Design review: a minibinder for Bombyx general odorant-binding protein 83a-like

The starting design is a 71-residue minibinder that lays two helices against general odorant-binding protein 83a-like from Bombyx.

Target sequence: MLKVFIVTFFAFQLSASSNGQRVAVSFPKDKTTIVVEAMKSCIAKTGANPNVIEVISSGKVSEDEKFKEFFYCTCNDIGVVNPDGHIKVKECIELFPKETQPLVEPVIKNCDKEGVNKYDTLFKFLKCFQETSPVRVALA

Starting sequence: NEEIEEEIRRLERILKELLDLFFETFLYVEYLEEQGMNGGEEELVEELKRIIEELQRMIQEVMQEIERLKQ

Backbone model:
Amino acid sequence: MLKVFIVTFFAFQLSASSNGQRVAVSFPKDKTTIVVEAMKSCIAKTGANPNVIEVISSGKVSEDEKFKEFFYCTCNDIGVVNPDGHIKVKECIELFPKETQPLVEPVIKNCDKEGVNKYDTLFKFLKCFQETSPVRVALA
Amino acid sequence: NEEIEEEIRRLERILKELLDLFFETFLYVEYLEEQGMNGGEEELVEELKRIIEELQRMIQEVMQEIERLKQ
């Protein structure tokens, strides 16, 4: 039953996203609320352009320094990044619906790379994730 | 100084309200676009996108004024 639900869910999502974009996956509602509140707080704290939400939800990244500060601020607030900028792999996987965790786990593990500082380290993770993940994250 | 701090707090309340409205509007547009606009909602989505753009400008202006006052 659960395995059939997962396959049916992904097949439905692929049909709905026929414009060449990857299938969207949403965090569970309670996780989405936490992430969205962190994003609002971190826009205010960092002065990042509010368009950062569009960049991330479209499966992209920005090289802007305030974007990198915003993303670190957000990940730190929700508890998925270490102070040195390396992702907390388990906590990051746990943001995703249990059904999708086997799909995203290898990407999350493979994208943890060393940068020149904490902002660059986490940015390299995000860029790798956005480039190589079989799914994109939707907040809606 | 106390007047400046009071103005900063006022602007921070405005910023919170603008961010709440921006996120609500943005996510509603994303929801409509994920459903497909074959339901005749294209005109509404375009108007909401104009509202999102204006909210973005207002948020940036409020954030810039807060930063100016903190200097």

On the binder's first helix, Leu15, Leu19 and Phe23 cover a helical stretch of the target from Val36 to Ala44. Binder Phe22 and Phe26 meet target Pro50, Ile53 and Glu54, and binder Leu27 reaches target Leu139. Binder Asp20 and Glu34 form salt bridges with target Lys40 and Arg136, respectively. From the second helix, Gln56 and Ile59 rest on target Pro50, and Met63 on target Ile43 and Gly47.

All structures and outcomes here come from computation, not experiment. Each design carries substitutions in the binder and is compared with the reference, the best design so far, beginning with the starting one.

1. F23Y with F26Y is predicted to be highly detrimental to binding. In the reference, binder Phe23 lies against target Val36, Met39, Lys40, Ile43 and Ile53, and Phe26 against Ile53 and Glu54. The added hydroxyls may be hard to accommodate on this largely nonpolar surface, but the design has no reliable pose to confirm that.

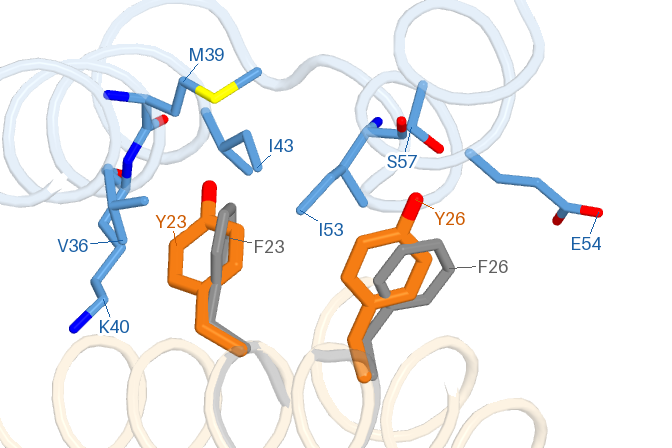
F23Y and F26Y overlaid on the reference pose near target Val36, Ile43, Ile53 and Glu54, with old side chains gray, new ones orange and target residues blue. Throughout, dashed lines are the polar contacts of just the one model drawn; the discussion ignores those that don't recur across predictions.

2. E30N with M63V impairs predicted binding. Binder Asn30 gains a hydrogen bond to the backbone of target Leu139, where glutamate only grazed the target. The shorter Val63 keeps target Gly47 but loses Ile43, and binder Phe22 leaves Ile53. The lost packing may outweigh the new hydrogen bonds, which include one from binder Gln60 to target Asn49.

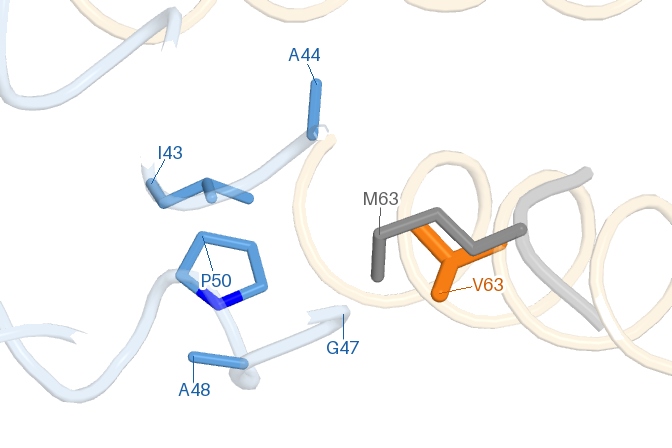
M63V beside target Ile43, Gly47 and Ala48.

3. With F22M and F26K in place, predicted binding is far weaker than for the reference. Both rings that covered target Ile53 are gone. Lysine could in principle pair with target Glu54, but no dependable pose emerges, and two flexible chains may simply cover this patch poorly.

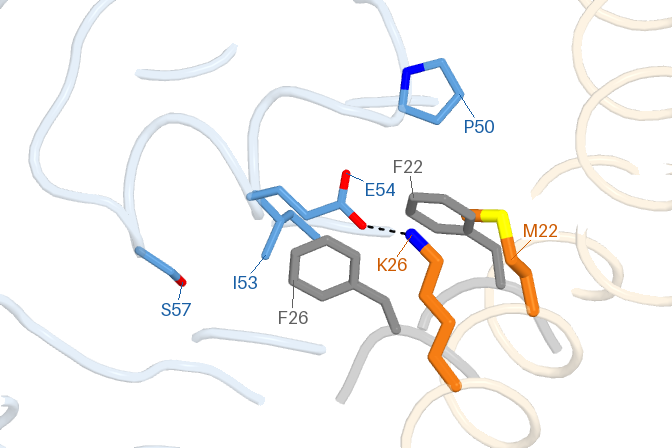
F22M and F26K near target Pro50, Ile53 and Glu54.

4. F23T with L27Y is likely to harm binding severely, and the model cannot place the design with confidence. Threonine puts a small polar group where binder Phe23 spanned two target helices, while tyrosine adds bulk at the contact with target Leu139. Either could be responsible.

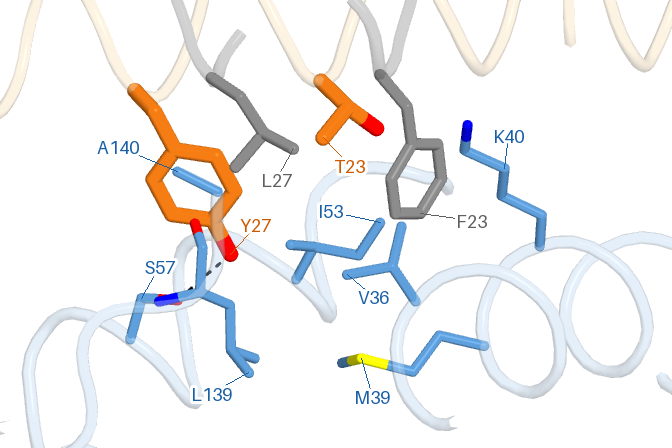
F23T and L27Y near target Val36, Met39, Ile53 and Leu139.

5. F22Q with Q56S sharply reduces predicted binding. Binder Ser56 still rests on target Pro50, but Gln22 only brushes Pro50 and Ile53, where phenylalanine packed against both. A polar amide plausibly suits that nonpolar pair badly, though the shortening at position 56 may contribute. A new contact between binder Phe26 and target Ser57 does not compensate.

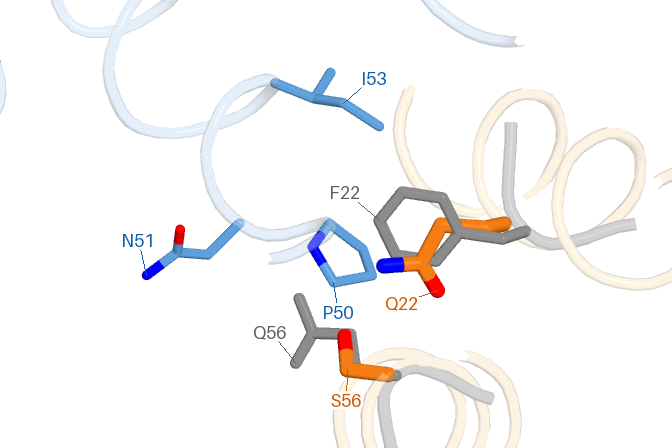
F22Q and Q56S beside target Pro50, Asn51 and Ile53.

6. With F23Q and I59R, binding is expected to be much weaker. An amide replaces the ring facing target Met39 and Ile43, and a long charged chain replaces the isoleucine on target Pro50. No convincing pose results, perhaps because both positions now bring polar groups to nonpolar surfaces.

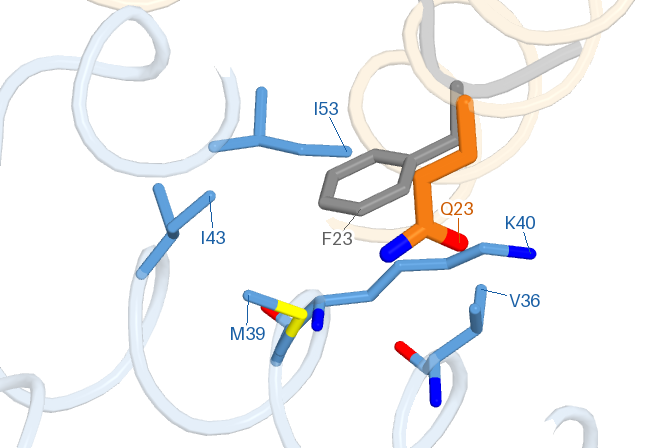
F23Q overlaid on the reference pose near target Val36, Met39, Ile43 and Ile53.

7. F23Y with L27Q is likely to be very damaging to binding, and its placement is uncertain. Binder Leu27 offered a hydrocarbon surface to target Leu139, which glutamine would match less well. This is also another loss involving Tyr23, which casts suspicion on its hydroxyl without isolating it.

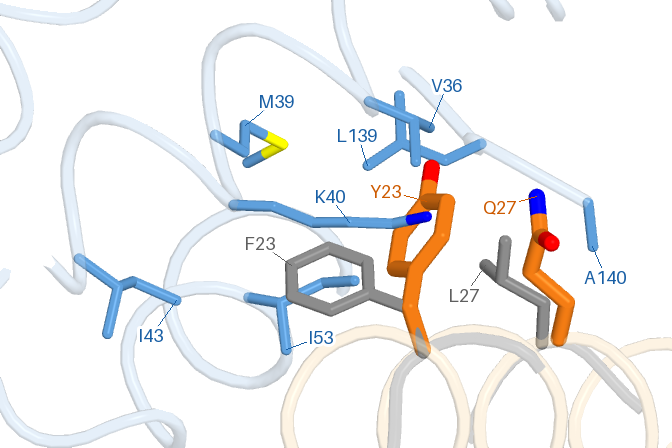
F23Y and L27Q overlaid on the reference pose near target Val36, Ile43 and Leu139.

8. L19W with I59W greatly impairs predicted binding. In the reference, binder Leu19 fits against target Lys40 and Ile43, and Ile59 against Pro50. Tryptophan keeps both sites hydrophobic, so size or shape is the likelier problem, although there is no trustworthy pose in which to look for a clash.

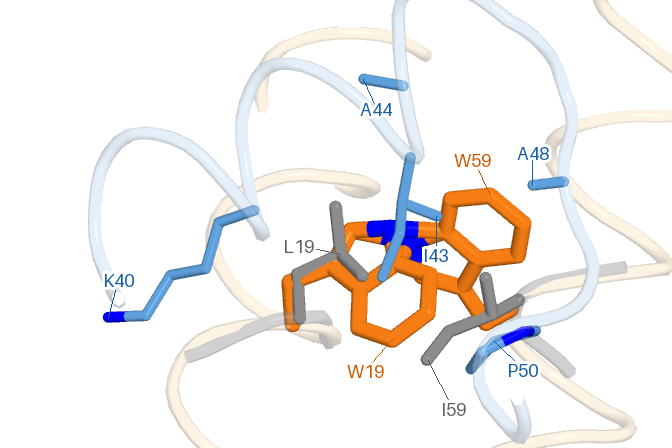
L19W and I59W overlaid on the reference pose near target Lys40, Ile43 and Pro50.

9. With L19F and D20S in place, predicted binding falls far below the reference, and no clear pose is found. Both positions face target Lys40: binder Leu19 packs against it and Asp20 pairs with its charge. Serine cannot keep the salt bridge, and a rigid ring may fit worse than leucine.

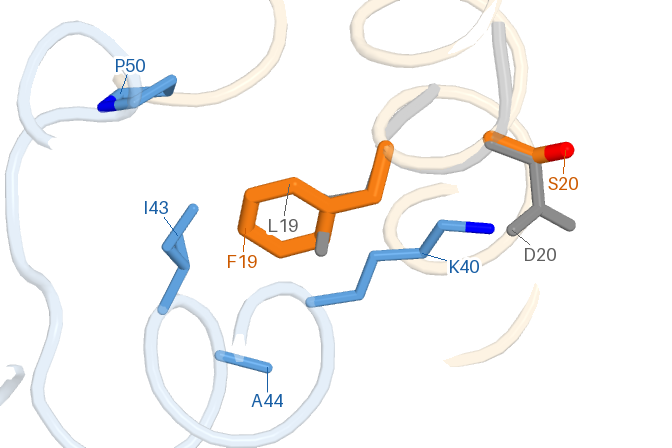
L19F and D20S overlaid on the reference pose near target Lys40, Ile43 and Ala44.

10. F23T with I59W is predicted to be strongly detrimental to binding. Binder Thr23 keeps only target Lys40 from the patch that phenylalanine covered, while Trp59 spreads from Pro50 over Gly47, Ala48 and Asn49. The binder shifts, taking its Leu15 off target Ala44 and its Met63 off Gly47. The tryptophan's wider contact seems to come at the expense of the overall fit.

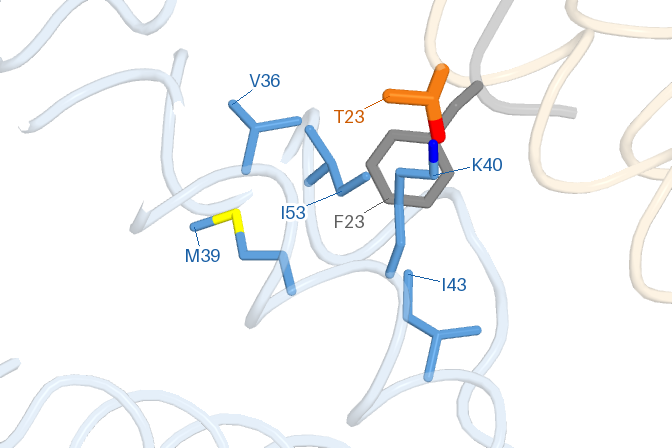
F23T facing target Val36, Met39, Lys40, Ile43 and Ile53.

11. F26V with Q60M weakens predicted binding drastically, leaving the pose unresolved. Binder Gln60 was only in light contact with target Asn49 and Pro50, whereas Phe26 lay firmly against Ile53 and Glu54. Valine's short reach is thus the likelier cause, though the methionine cannot be excluded.

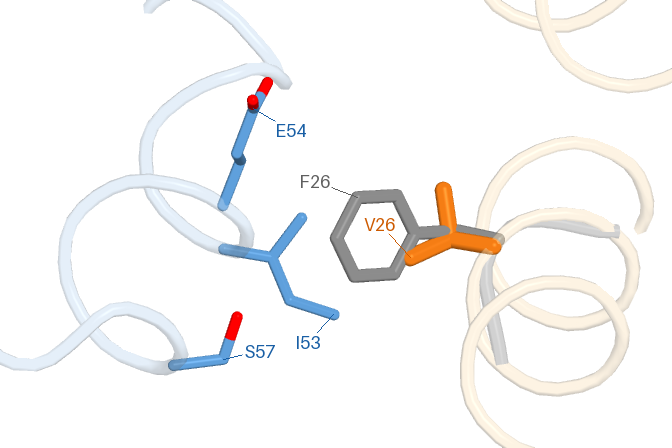
F26V overlaid on the reference pose near target Ile53, Glu54 and Ser57.

12. With L27M and M63Q in place, predicted binding is stronger, and this design becomes the reference. The longer Met27 keeps target Leu139 and also reaches Val36. Gln63 stays on target Gly47 and trades Ile43 for a hydrogen bond to the backbone of Ala48, a natural partner for an amide. Binder Glu30 also settles on target Ala138. The contacts of target Ile43 with position 63 and of Ile53 with Phe22 are lost, as in design 2, so those losses need not be decisive.

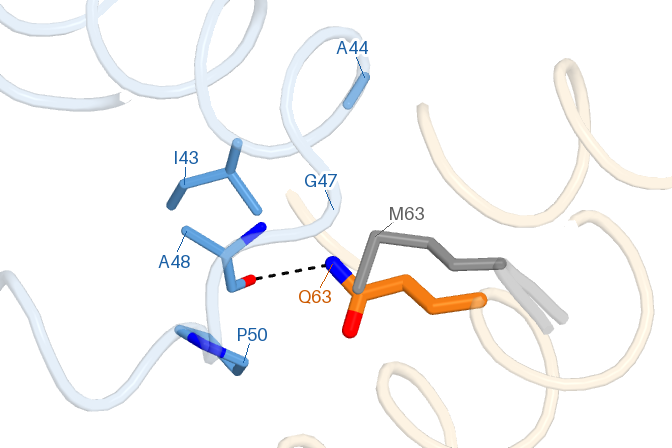
M63Q beside target Ile43, Gly47 and Ala48.

13. F22L with E34M is likely to benefit binding, and both substitutions are carried into the new reference. Binder Glu34, by now only skimming target Ala24 and Ala140, gives way to a methionine that packs against Ala138, a suitably nonpolar partner. Leu22 makes less contact with target Pro50 than phenylalanine did, but binder Gln60 now rests there and Gln56 gains a hydrogen bond to target Glu54. The smaller residue may let the second helix settle, though the two effects cannot be separated.

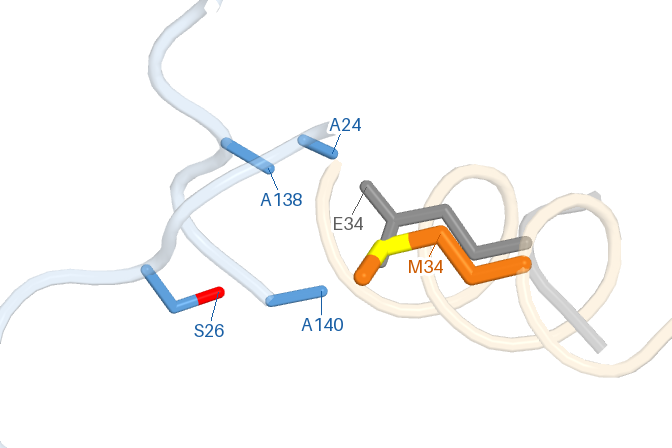
E34M near target Ala24, Ser26, Ala138 and Ala140.

14. L19E with I59M severely impairs predicted binding, and the design finds no well-defined pose. Glutamate might pair with target Lys40, but it would also put a charge against Ile43, which binder Leu19 covered. Methionine may reproduce isoleucine's compact fit on target Pro50 poorly.

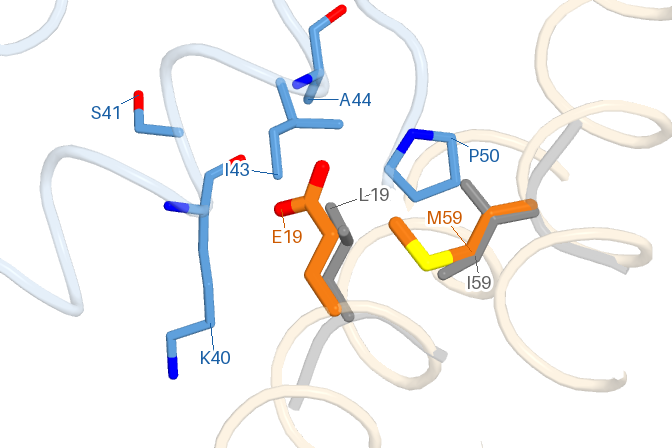
L19E and I59M overlaid on the reference pose near target Lys40, Ile43 and Pro50.

15. With Y31L and Q56K, predicted binding is about the same, so the reference stands. Binder position 31 just grazes target Ala140 with either side chain. Lys56 stays on target Pro50 and turns the hydrogen bond with Glu54 into a salt bridge. Binder Glu53 also comes close to that glutamate, and their repulsion may offset any gain.

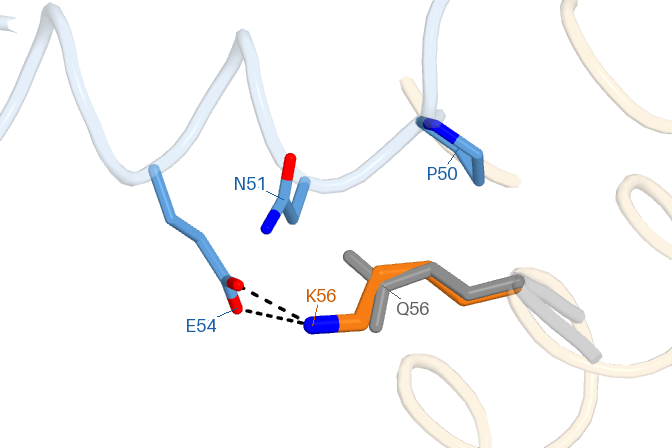
Q56K beside target Pro50, Asn51 and Glu54.

16. M37L with Q56Y is likely to be neutral for binding and is not kept. Binder position 37 lies in a loop and has no lasting target contact either way. Tyr56 preserves the Pro50 packing and Glu54 hydrogen bond and extends to target Asn51, but binder Glu53 again approaches the like charge of Glu54.

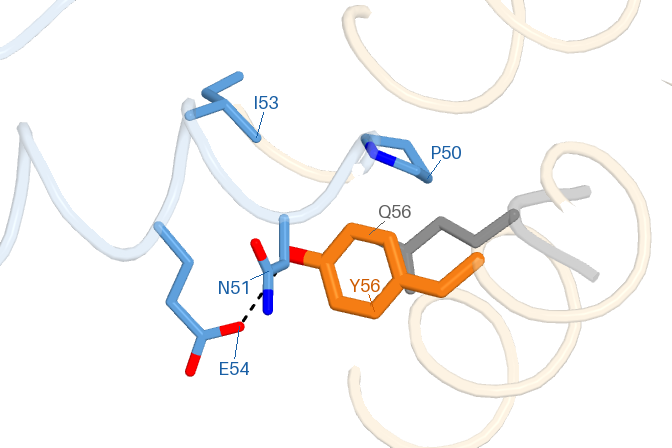
Q56Y beside target Pro50, Asn51, Ile53 and Glu54.

17. F23V with Q56Y leaves predicted binding about level, and the reference is retained. Tyr56 behaves as before. Val23 keeps target Val36 and Lys40 but gives up Met39, Ile43, Ile53 and Leu139, and binder Met27 leaves Val36. The contacts do not explain why this costs so little. Valine lacks the polar group of the similarly sized threonine, but the reference has also changed since threonine was tried.

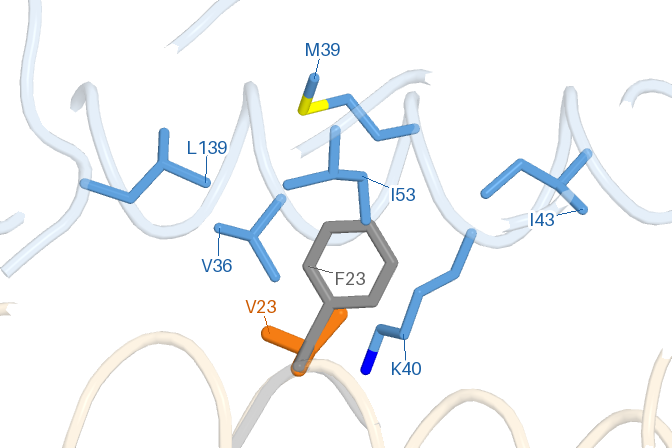
F23V facing target Val36, Met39, Lys40, Ile43 and Ile53.

18. With M27V and Q56Y in place, binding is expected to match the reference, which stays unchanged. Binder Val27 holds target Leu139 and exchanges Val36 for Ala140, while binder Phe23 loses Leu139. Tyr56 repeats its earlier contacts. Methionine's reach to Val36 therefore appears dispensable here.

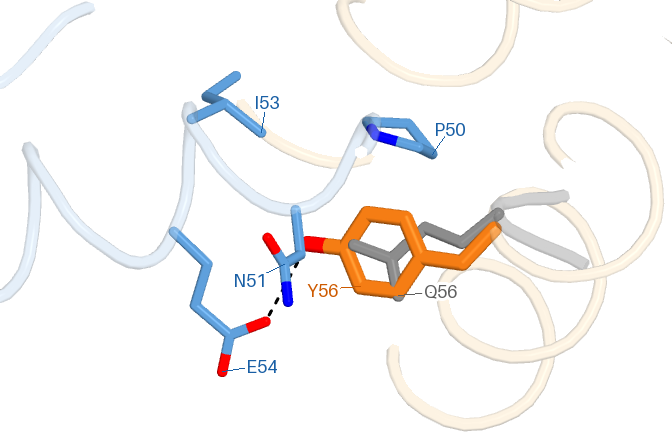
Q56Y near target Pro50, Asn51 and Glu54.

19. F23V with L32K is predicted to be neutral for binding and is not adopted. Binder position 32 stays clear of the target as leucine or lysine. Val23 again touches only target Val36 and Lys40, and binder Gln56 loses its hydrogen bond to Glu54. With Tyr56 absent, this suggests that valine is tolerated without help from the tyrosine.

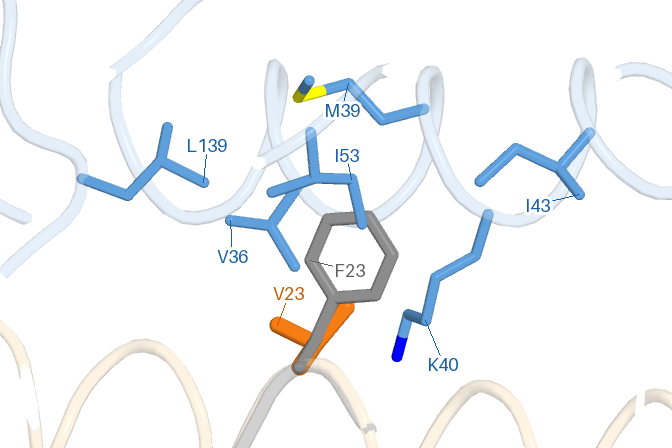
F23V near target Val36, Lys40, Ile43 and Leu139.

The best design overall is design 13, carrying F22L, L27M, E34M and M63Q. It is predicted to bind better than the starting design, with a confidently modelled interface.

Final sequence: NEEIEEEIRRLERILKELLDLLFETFMYVEYLEMQGMNGGEEELVEELKRIIEELQRMIQEVQQEIERLKQ

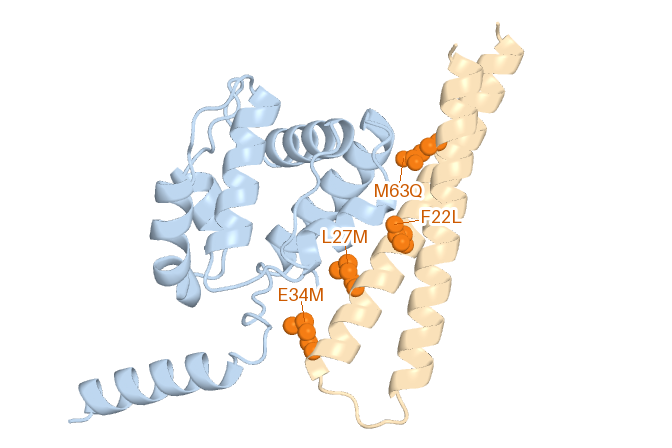
The final complex, with the target pale blue, the binder pale orange and the side chains that differ from the start as orange spheres.

The predictions favor a nonpolar binder face over target Val36, Ile43, Pro50 and Ile53. Keep binder Leu19, Phe26 and Ile59, since every design that replaces one fares far worse, although always with a second substitution present. Position 23 takes phenylalanine or, in the improved binder, valine. Position 22 can shrink to leucine, while designs with methionine or glutamine there do badly. Binder Leu15 on target Ala44 and the Asp20 salt bridge to target Lys40 persist in the best design.

Toward the target's C-terminus, the predictions favor methionine or valine at binder position 27 against Leu139 and methionine at 34 against Ala138, with Glu30 hydrogen-bonding to the backbone of Leu139 and Ala140. At the other edge they favor Gln63, which bonds to the backbone of target Ala48. Position 56 accepts glutamine, lysine or tyrosine, each touching target Pro50 and offering a polar group to Glu54. The substitutions tried at 31, 32 and 37 make little apparent difference.

The predictions argue against polar side chains at position 23, large aromatics or charges at 19 and 59, and giving up the phenylalanine at 26.